# Designing an antibody Fv against the phosphocarrier protein NPr

The target is the phosphocarrier protein NPr from Komagataeibacter saccharivorans.

Target sequence: MVADRMAQDTSHEAQARIVNQRGLHARAAARFVTVAEKFDATVDVIHVDMTVSGHSIMGLMMLGAGRGETICIRTQGPQGPQALSALLRLVRAGFDEDD

The site spans a helical face from A30 to K38, the loop and strand from F39 to D44, the stretch from T51 to G59, and nearby R74. The binder is an antibody Fv.

Starting design: VH: EVQLQESGPSLVKPSQTLSLTCSVTGDSSIFASWNWIRKFPGNKLEYMGYISFSGIARYNPSLKSRISITRDTSKNQYYLQLNSVTTEDTATYYCARGLDYAQLDYWGQGTTLTVSS VL: DVLMTQTPLSLPVSLGDQASISCRSSQSFLYLVLQEYLEWYLQKPGQSPKLLIYKASTRASGVPDRFSGSGSGTDFTLKISRVEAEDLGVYYCFQAYFIQKTFGAGTKLELK

Co-folded model of the target and the binder:
Amino acid sequence: MVADRMAQDTSHEAQARIVNQRGLHARAAARFVTVAEKFDATVDVIHVDMTVSGHSIMGLMMLGAGRGETICIRTQGPQGPQALSALLRLVRAGFDEDD
Amino acid sequence: EVQLQESGPSLVKPSQTLSLTCSVTGDSSIFASWNWIRKFPGNKLEYMGYISFSGIARYNPSLKSRISITRDTSKNQYYLQLNSVTTEDTATYYCARGLDYAQLDYWGQGTTLTVSS
Amino acid sequence: DVLMTQTPLSLPVSLGDQASISCRSSQSFLYLVLQEYLEWYLQKPGQSPKLLIYKASTRASGVPDRFSGSGSGTDFTLKISRVEAEDLGVYYCFQAYFIQKTFGAGTKLELK
């Protein structure tokens, strides 16, 4: 049914500043992926001019986003807004890491 | 070296539940996904679903009402359950390790299932 | 649903020929990075599938350099510069970018 796709093609995006000391390293990326995969949504993460899937630990690490830098999170799909809200909260909380 | 081995019945009757086990040895990965794929007569591959390193499972929508993927990390075993099988489920079933989100780098040898009365 | 269309479905060759297999995705995104999650697999007779190429163009460990992948956007190609007997079998493209991961229908590489 075509109508369902049109309603679900709306994307949601927001920026978040990296606040933990090590940025998007392996543990932070794994935490991001764990949160992202709970939602029925496509997740893109953009840093500078590079875009990767928010479901890929290696992709997230390759962005090279460090403390003080900004990433854009874009979500789409049935749970896009919920995914975005959860991921913003995670990033702004420094991936729940002790610095 | 990583080895995967599928085990389970080779024959089930229509309407029954298929249950398969993937036993894994030699794996030292931390963030692998564990994937199920099947090959139909005629060489078509179908990606069935996975269970991630965090224990979350995701399924092919065409199977979502019938499929379950679970694990027992203490045994390094991963399980496929497919309910209400029909003759159209006759296939060779593979488990495979996915590095990160994809890159299915190690596969089991496959187990052939026939669904027949 | 993301459809991956492979052409040709059957590719008869002589040993030493160059072979080319195409894979096209039915969908694109505004920031589509499908090439980062586009892969090629080979299943030789009597064997399980084996990863050949990932990220559209990166050869997996142990894969000879006569195999090359290319493409971006929605169109991808696998080339074999000189077909050897050990290359015969069925080739599949695979996309893992979208939540629903999908294989192409396969291309059988076989002797004339």
């Amino acid at each position: 049914m075509v109508a369902d796709r049109m309603a679900q093609d709306t994307s949601h995006e927001a920026q978040a500043r990296i606040v933990n000391q090590r940025g998007l390293h392996a543990r932070a990326a794994a935490r991001f992926v764990t949160v992202a995969e709970k939602f029925d949504a496509t997740v893109d993460v953009i840093h500078v001019d590079m875009t990767v899937s928010g479901h890929s630990i290696m992709g997230l690490m390759m962005l090279g986003a460090g403390r003080g830098e900004t990433i854009c999170i874009r979500t789409q799909g049935p749970q896009g807004p919920q995914a975005l809200s959860a991921l913003l909260r995670l990033v702004r909380a420094g991936f729940d890491e002790d610095d | 070296e990583v080895q995967l081995q599928e085990s389970g019945p080779s024959l089930v009757k229509p309407s029954q539940t298929l249950s398969l086990t993937c036993s894994v040895t030699g794996d030292s990965s931390i963030f692998a996904s564990w994937n199920w794929i099947r090959k139909f007569p005629g060489n078509k591959l179908e990606y069935m679903g996975y269970i991630s390193f965090s224990g979350i499972a995701r399924y092919n929508p065409s199977l979502k009402s019938r499929i379950s993927i679970t694990r027992d990390t203490s045994k390094n075993q991963y399980y496929l359950q497919l309910n209400s099988v029909t003759t159209e489920d006759t296939a060779t079933y593979y488990c495979a390790r996915g590095l990160d989100y994809a890159q299915l780098d190690y596969w089991g040898q496959g187990t052939t299932l026939t669904v027949s009365s | 649903d993301v459809l991956m269309t492979q052409t040709p479905l059957s590719l008869p060759v002589s040993l030493g020929d160059q072979a080319s297999i195409s894979c096209r995705s039915s969908q694109s995104f505004l920031y589509l990075v499908l090439q980062e999650y586009l892969e090629w697999y080979l299943q030789k007779p009597g064997q399980s599938p084996k990863l050949l190429i990932y990220k559209a163009s990166t050869r997996a460990s142990g894969v000879p350099d006569r195999f090359s992948g290319s493409g971006s956007g929605t169109d991808f190609t696998l080339k074999i510069s000189r077909v050897e007997a050990e290359d015969l079998g069925v080739y599949y493209c695979f996309q893992a970018y979208f939540i629903q991961k999908t294989f192409g229908a396969g291309t059988k590489l076989e002797l004339k």

Binder residues carry the prefix H: (heavy chain) or L: (light chain), and unprefixed residues belong to the target. Numbering is sequential along each chain. All structures and binding changes here are computed predictions, not experimental observations. Each design is built on the current lead, initially the starting design, and compared with it.

## 1. H:D100N

Would H:D100N disrupt binding to the target?

Prediction: Yes, modelled binding is severely disrupted. In CDR-H3, H:D100 lies against S56 and M58 and hydrogen-bonds to S56 and the backbone of I57 and M58. The variant has no reliable pose. Backbone amides at the start of a helix suit a negative charge, which probably explains why the similarly sized but neutral asparagine falls short.

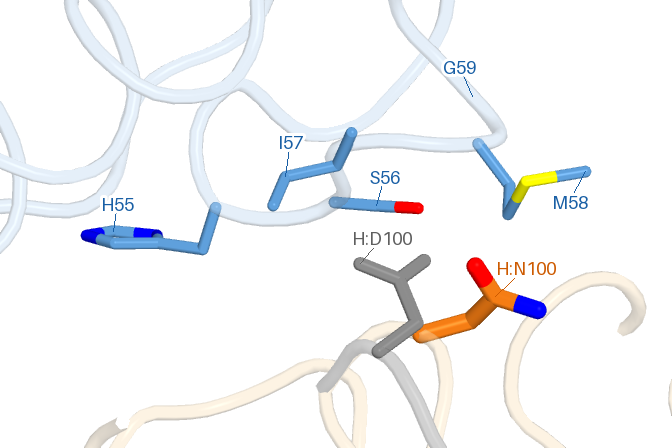
H:D100N laid onto the earlier pose near S56, I57 and M58, with the old side chain gray, the new one orange and target residues blue. In every panel, a dashed line is a polar contact in that particular model; only those that persist from model to model count as bonds in the text.

## 2. H:S52I + H:R58L + H:D100N + L:Y31N

Is H:S52I + H:R58L + H:D100N + L:Y31N a gain, a loss or neutral for binding?

Prediction: A large computed loss. In the lead, H:S52 hydrogen-bonds to E37, H:R58 to the backbone of E37 and F39, and L:Y31 to R74. The variant cannot be placed with confidence. H:D100N is damaging alone, so the cost of the other substitutions is unknown.

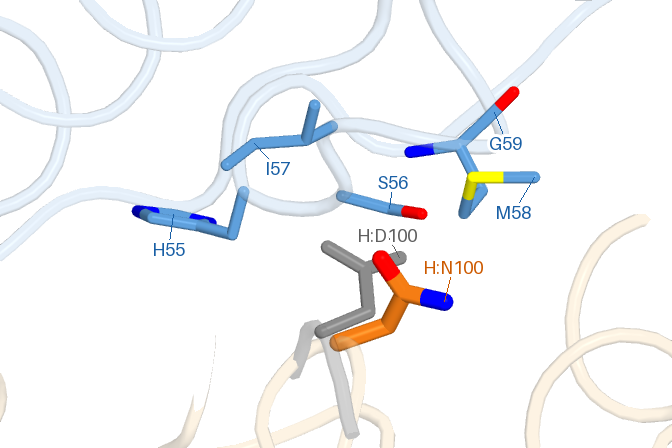
H:D100N laid onto the earlier pose beside H55 through G59.

## 3. H:Y101N + L:I99L

Could you tell me whether H:Y101N + L:I99L improves affinity for the target?

Prediction: Yes, predicted affinity improves. In CDR-L3, L:I99 rests on A41, while leucine also reaches D40. H:N101 only grazes H55, where the tyrosine packed. L:Y37 shifts its hydrogen bond from the S53 backbone to S56, and L:Y31 loses its bond to R74. Leucine may fit the target loop better, but neither substitution is isolated. Both carry forward in the new lead.

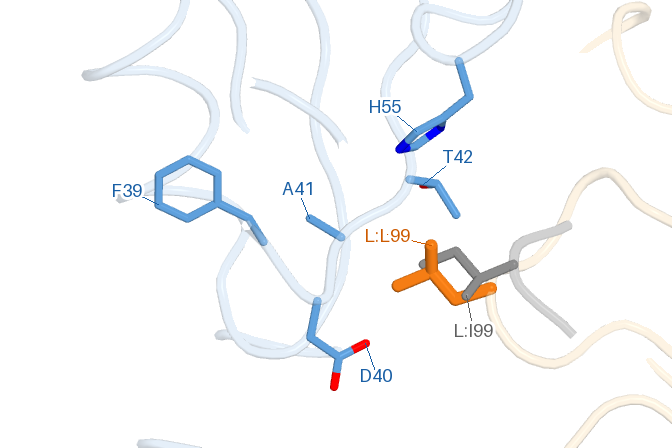
L:I99L beside D40, A41 and T42.

## 4. H:S52G + H:F53H

Does the H:S52G + H:F53H variant lose affinity for the target?

Prediction: Yes, expected affinity falls sharply, and no dependable pose emerges. Glycine removes the hydroxyl that bonds to E37. Histidine is smaller and more polar than H:F53, so it probably suits the hydrophobic patch of A30, V33 and I57 less well. Either CDR-H2 change could be responsible.

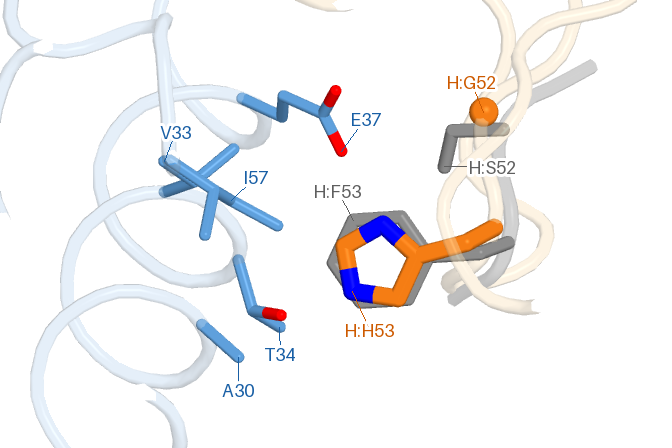
H:S52G + H:F53H near A30, V33, E37 and I57.

## 5. H:I56F + H:N101D + L:A60Y + L:L99R

Would H:I56F + H:N101D + L:A60Y + L:L99R disrupt binding?

Prediction: Yes, computed binding is far weaker. In the lead, H:I56 lies against E37 and K38, H:N101 brushes H55, L:L99 covers D40 and A41, and L:A60 makes no stable contact. The new charges or added bulk may fit poorly, but the variant's pose is too uncertain to reveal a cause.

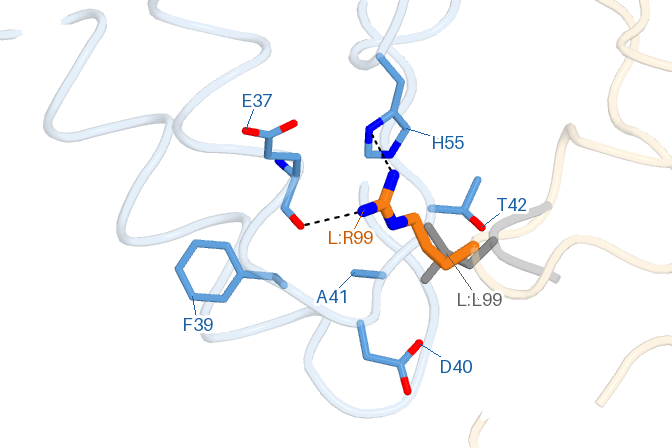
L:L99R near F39, D40 and A41.

## 6. H:R58V + H:N101F + L:Y31G + L:L99N

How would you label H:R58V + H:N101F + L:Y31G + L:L99N: gain, loss or neutral?

Prediction: A large loss in modelled binding. H:V58 hardly reaches E37 and cannot reproduce the arginine's hydrogen bonds to the target backbone. L:G31 gives up the packing on R74, and L:Y37 stops packing against S56. H:F101 now lies against H55 and S56, and L:N99 hydrogen-bonds to D40, but these additions apparently do not compensate.

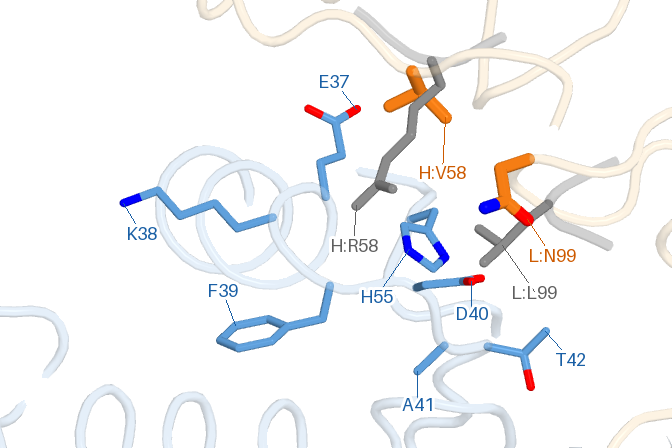
H:R58V + L:L99N near E37, F39, D40 and A41.

## 7. H:S52V + L:Y37N

Can you say whether H:S52V + L:Y37N improves affinity?

Prediction: No, predicted affinity drops steeply, with no trustworthy pose. Valine cannot donate the serine's hydrogen bond to E37. In CDR-L1, asparagine lacks the ring and reach with which L:Y37 meets S53 and S56. The two effects cannot be separated here.

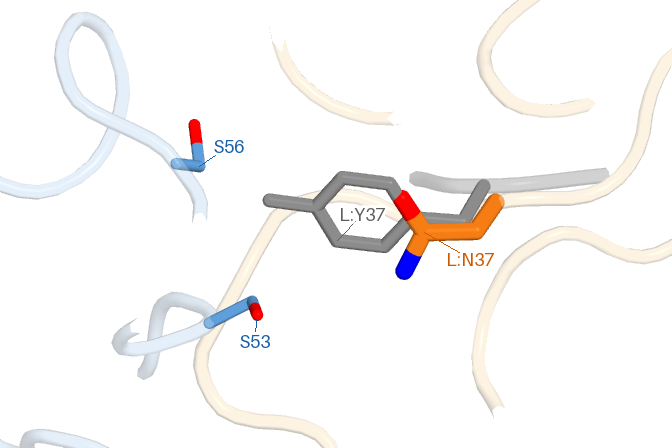
L:Y37N laid onto the earlier pose beside S53 and S56.

## 8. H:D100S

Does the H:D100S variant lose affinity?

Prediction: Yes, a great deal of computed affinity is lost, and the pose is unresolved. Serine can form hydrogen bonds, but it is shorter than aspartate and uncharged. As with asparagine, polarity alone seems insufficient for S56 and the backbone of I57 and M58.

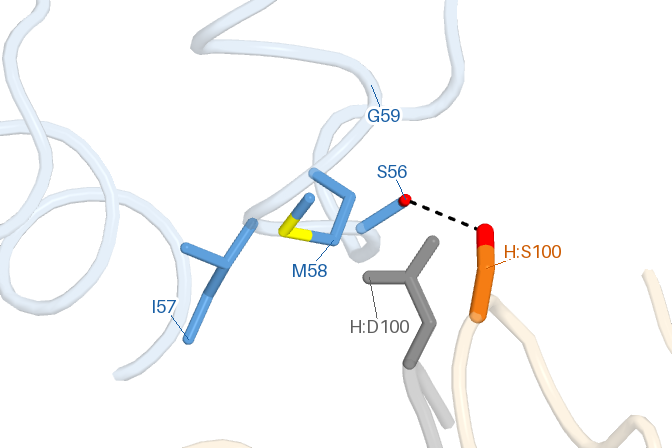
H:D100S beside S56, I57, M58 and G59.

## 9. H:S52A + H:S54E + L:Y31W + L:Y37P

Would H:S52A + H:S54E + L:Y31W + L:Y37P disrupt binding?

Prediction: Yes, severe disruption is expected. The serine hydroxyls that bond to E37 disappear, and H:E54 may repel that glutamate. Tryptophan enlarges the ring that rests on R74, while proline replaces the tyrosine at S53 and S56. Without a reliable pose, these remain possible causes.

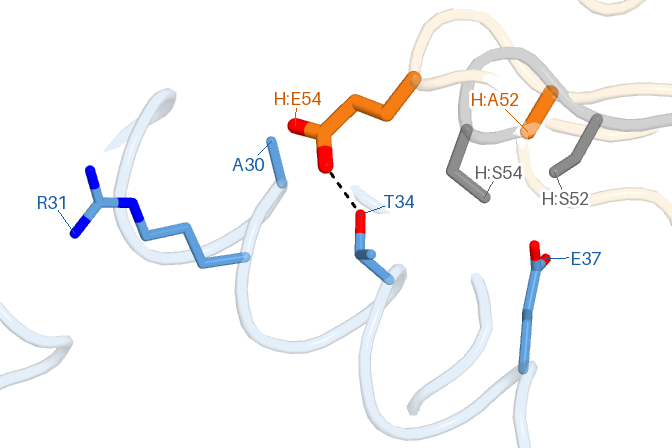
H:S52A + H:S54E near A30, R31, T34 and E37.

## 10. H:N101G

Is H:N101G a gain, a loss or neutral for binding?

Prediction: A large predicted loss. H:N101 only skims H55, yet with glycine, which makes no lasting contact, the binder shifts. H:F31 leaves A30 and I57 for M58, and H:S52 loses its bond to E37, while H:F53 reaches A26 and H:R58 bonds to T34. Glycine's flexibility may unsettle the loop that presents H:D100.

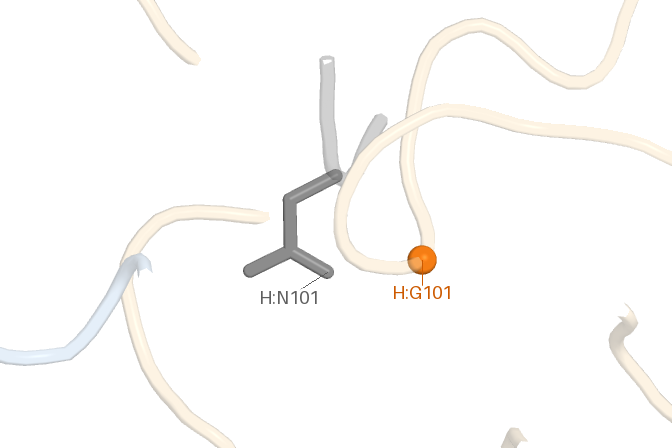
H:N101G with the old binder laid onto the new pose and no target residue close enough to draw.

## 11. H:D100Y

Could you tell me whether H:D100Y improves affinity?

Prediction: No, modelled affinity drops heavily, and the variant finds no convincing pose. Tyrosine removes the carboxylate and may also crowd S56 and M58. Loss of the negative charge is what it shares with asparagine and serine, making that the likeliest common cause.

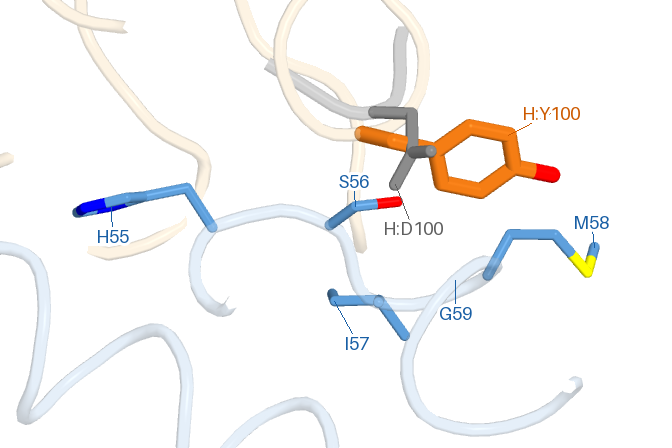
H:D100Y beside H55 through G59.

## 12. H:F53R + L:Y37I

Does the H:F53R + L:Y37I variant lose affinity?

Prediction: Yes, expected affinity is much lower. Arginine brings a charge to the position facing A30, V33 and I57, probably a poor match for that nonpolar surface. Isoleucine cannot make the tyrosine's hydrogen bond to S56. The pose is uncertain, and neither substitution is tested alone.

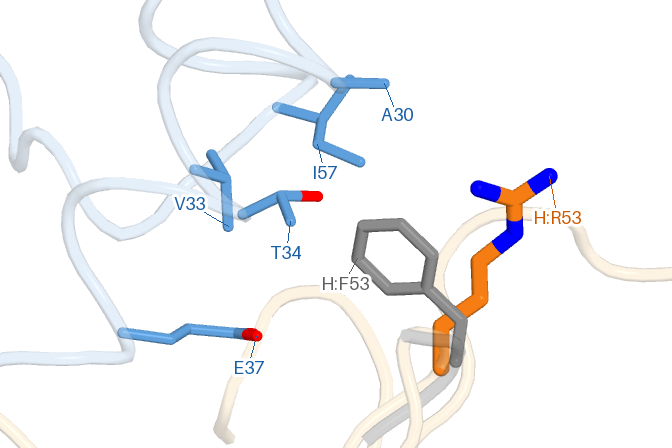
H:F53R near A30, V33 and I57.

## 13. H:S52Q + H:F53D + L:Y37G + L:F98L

Would H:S52Q + H:F53D + L:Y37G + L:F98L disrupt binding?

Prediction: Yes, computed binding is badly disrupted, with no settled pose. Glutamine may be too long for the serine's place beside E37, and H:D53 would bring an acid to the hydrophobic patch near that glutamate. The light chain also loses the ring at S53 and S56 and the one that brushes T42.

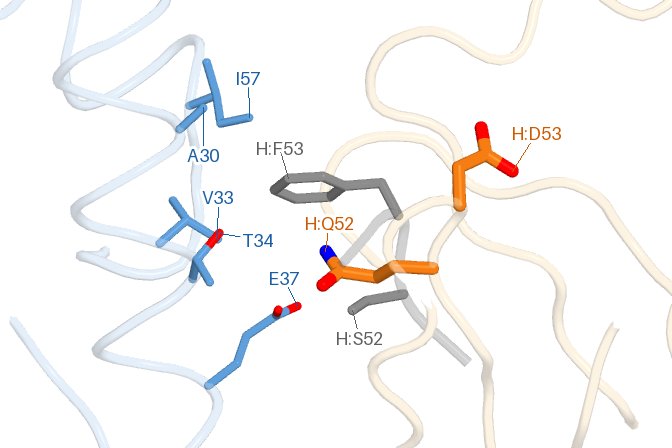
H:S52Q + H:F53D laid onto the earlier pose near A30, V33, E37 and I57.

## 14. H:F53P + L:Y37Q + L:F98Y + L:L99D

Which label fits H:F53P + L:Y37Q + L:F98Y + L:L99D: gain, loss or neutral?

Prediction: A large modelled loss. The rings facing the A30 patch and S53 are removed, a hydroxyl is added near T42, and L:D99 puts a negative charge where leucine met D40. Lost packing and charge repulsion are both plausible, but there is no dependable structure to distinguish them.

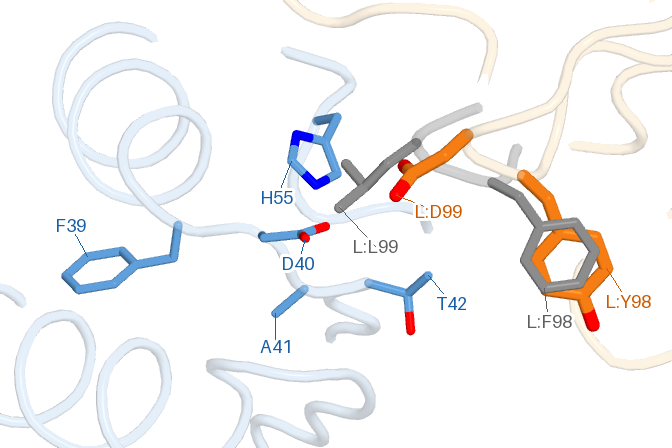
L:F98Y + L:L99D near D40, A41 and T42.

## 15. L:F98Y

Can you say whether L:F98Y alone improves affinity?

Prediction: No, predicted affinity drops. Phenylalanine and tyrosine both make only glancing contact with T42, so the contacts do not explain why the added hydroxyl is unfavorable.

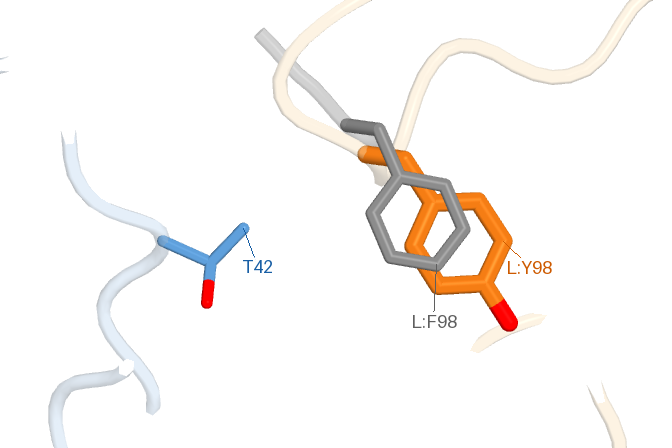
L:F98Y beside T42.

## 16. H:I56F

Does the H:I56F variant lose affinity?

Prediction: No, it gains computed affinity and becomes the current lead. Like isoleucine, phenylalanine lies against E37 and K38, and its broad ring may cover their aliphatic stems better. The gain comes even though H:S54 stops packing against T34. H:I56F also appears in design 5, whose loss therefore probably reflects the other substitutions or their combination with it.

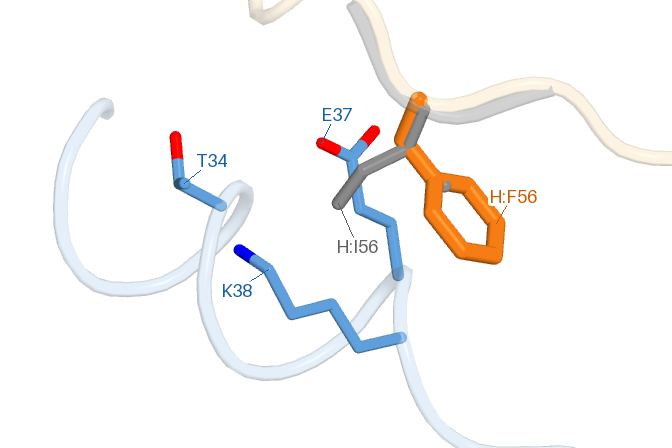
H:I56F beside T34, E37 and K38.

## 17. L:L32P + L:L34A + L:Y37L + L:L99P

Would L:L32P + L:L34A + L:Y37L + L:L99P disrupt binding?

Prediction: No, modelled binding is enhanced, and all four substitutions carry forward. L:P32 and L:A34, like the leucines they replace, make no stable target contact. L:L37 merely grazes S53, giving up the tyrosine's packing and its hydrogen bond to the S53 backbone. L:P99 stays against D40 and A41.

Nearby, L:V33 gains packing against V52, and L:F98 against T42. The substitutions may reshape the light-chain loops so that these neighbors sit closer, though none can be credited individually. In this setting, L:Y37 is dispensable.

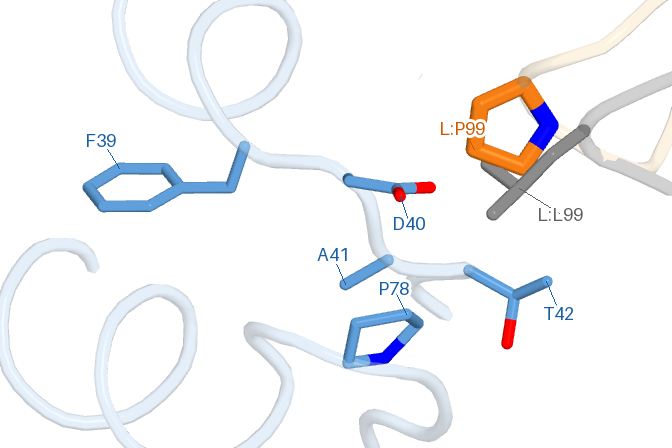
L:L99P near D40, A41 and T42.

## 18. L:Y31S + L:L38F + L:F98Y + L:P99L

Is L:Y31S + L:L38F + L:F98Y + L:P99L a gain, a loss or neutral?

Prediction: A loss in expected binding. L:S31 trades ring packing on R74 for a hydrogen bond to D44, and L:Y98 has only light contact with T42. L:L99 still covers D40 and A41, while light-chain position 38 has no steady target contact either way. L:F98Y is unfavorable alone in design 15, so it probably contributes.

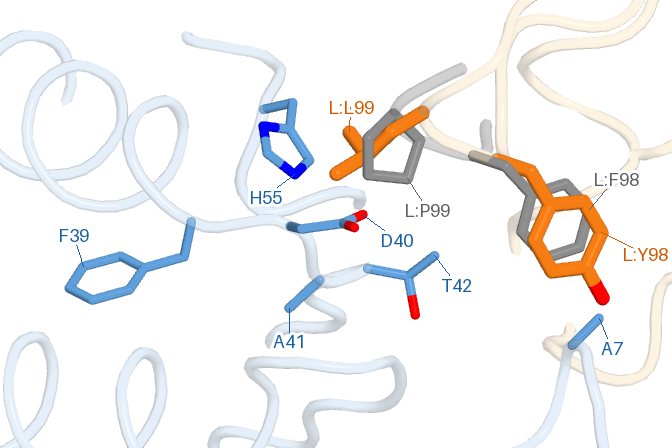
L:F98Y + L:P99L near D40, A41 and T42.

## What the predictions favor against NPr

The best overall is design 17, predicted to bind far better than the start. It carries H:I56F + H:Y101N + L:L32P + L:L34A + L:Y37L + L:I99P.

Final design: VH: EVQLQESGPSLVKPSQTLSLTCSVTGDSSIFASWNWIRKFPGNKLEYMGYISFSGFARYNPSLKSRISITRDTSKNQYYLQLNSVTTEDTATYYCARGLDNAQLDYWGQGTTLTVSS VL: DVLMTQTPLSLPVSLGDQASISCRSSQSFLYPVAQELLEWYLQKPGQSPKLLIYKASTRASGVPDRFSGSGSGTDFTLKISRVEAEDLGVYYCFQAYFPQKTFGAGTKLELK

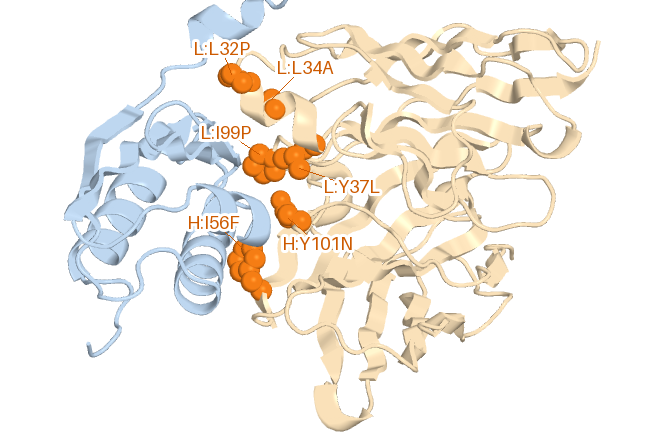
The whole final complex, with the target pale blue, the binder pale orange and side chains that differ from the start as orange spheres.

The predictions most clearly favor an aspartate, H:D100, at S56 and the backbone of I57 and M58. Beside it, H:N101 is preferred to glycine, and against E37 and K38 the aromatic H:F56 is preferred to isoleucine.

They also favor keeping the small hydrogen-bond donors H:S52 and H:S54 at E37, the long donor H:R58 at the backbone of E37 and F39, and the hydrophobic ring of H:F53 on A30 and I57, although this evidence comes from combined substitutions. H:F31 shares that hydrophobic patch but is never varied.

On the light chain, the favored interface relies mostly on packing: L:Y31 on R74, L:V33 on D44 and T51 through S53, L:F98 on T42, and nonpolar proline or leucine at position 99 on D40 and A41. L:Y97, also never varied, rests on T42 and hydrogen-bonds to D44.

The predictions argue against neutral replacements for H:D100, against H:N101G and against L:F98Y. More tentatively, they disfavor removing the donors around E37 and placing charged side chains at heavy-chain position 53 or light-chain position 99.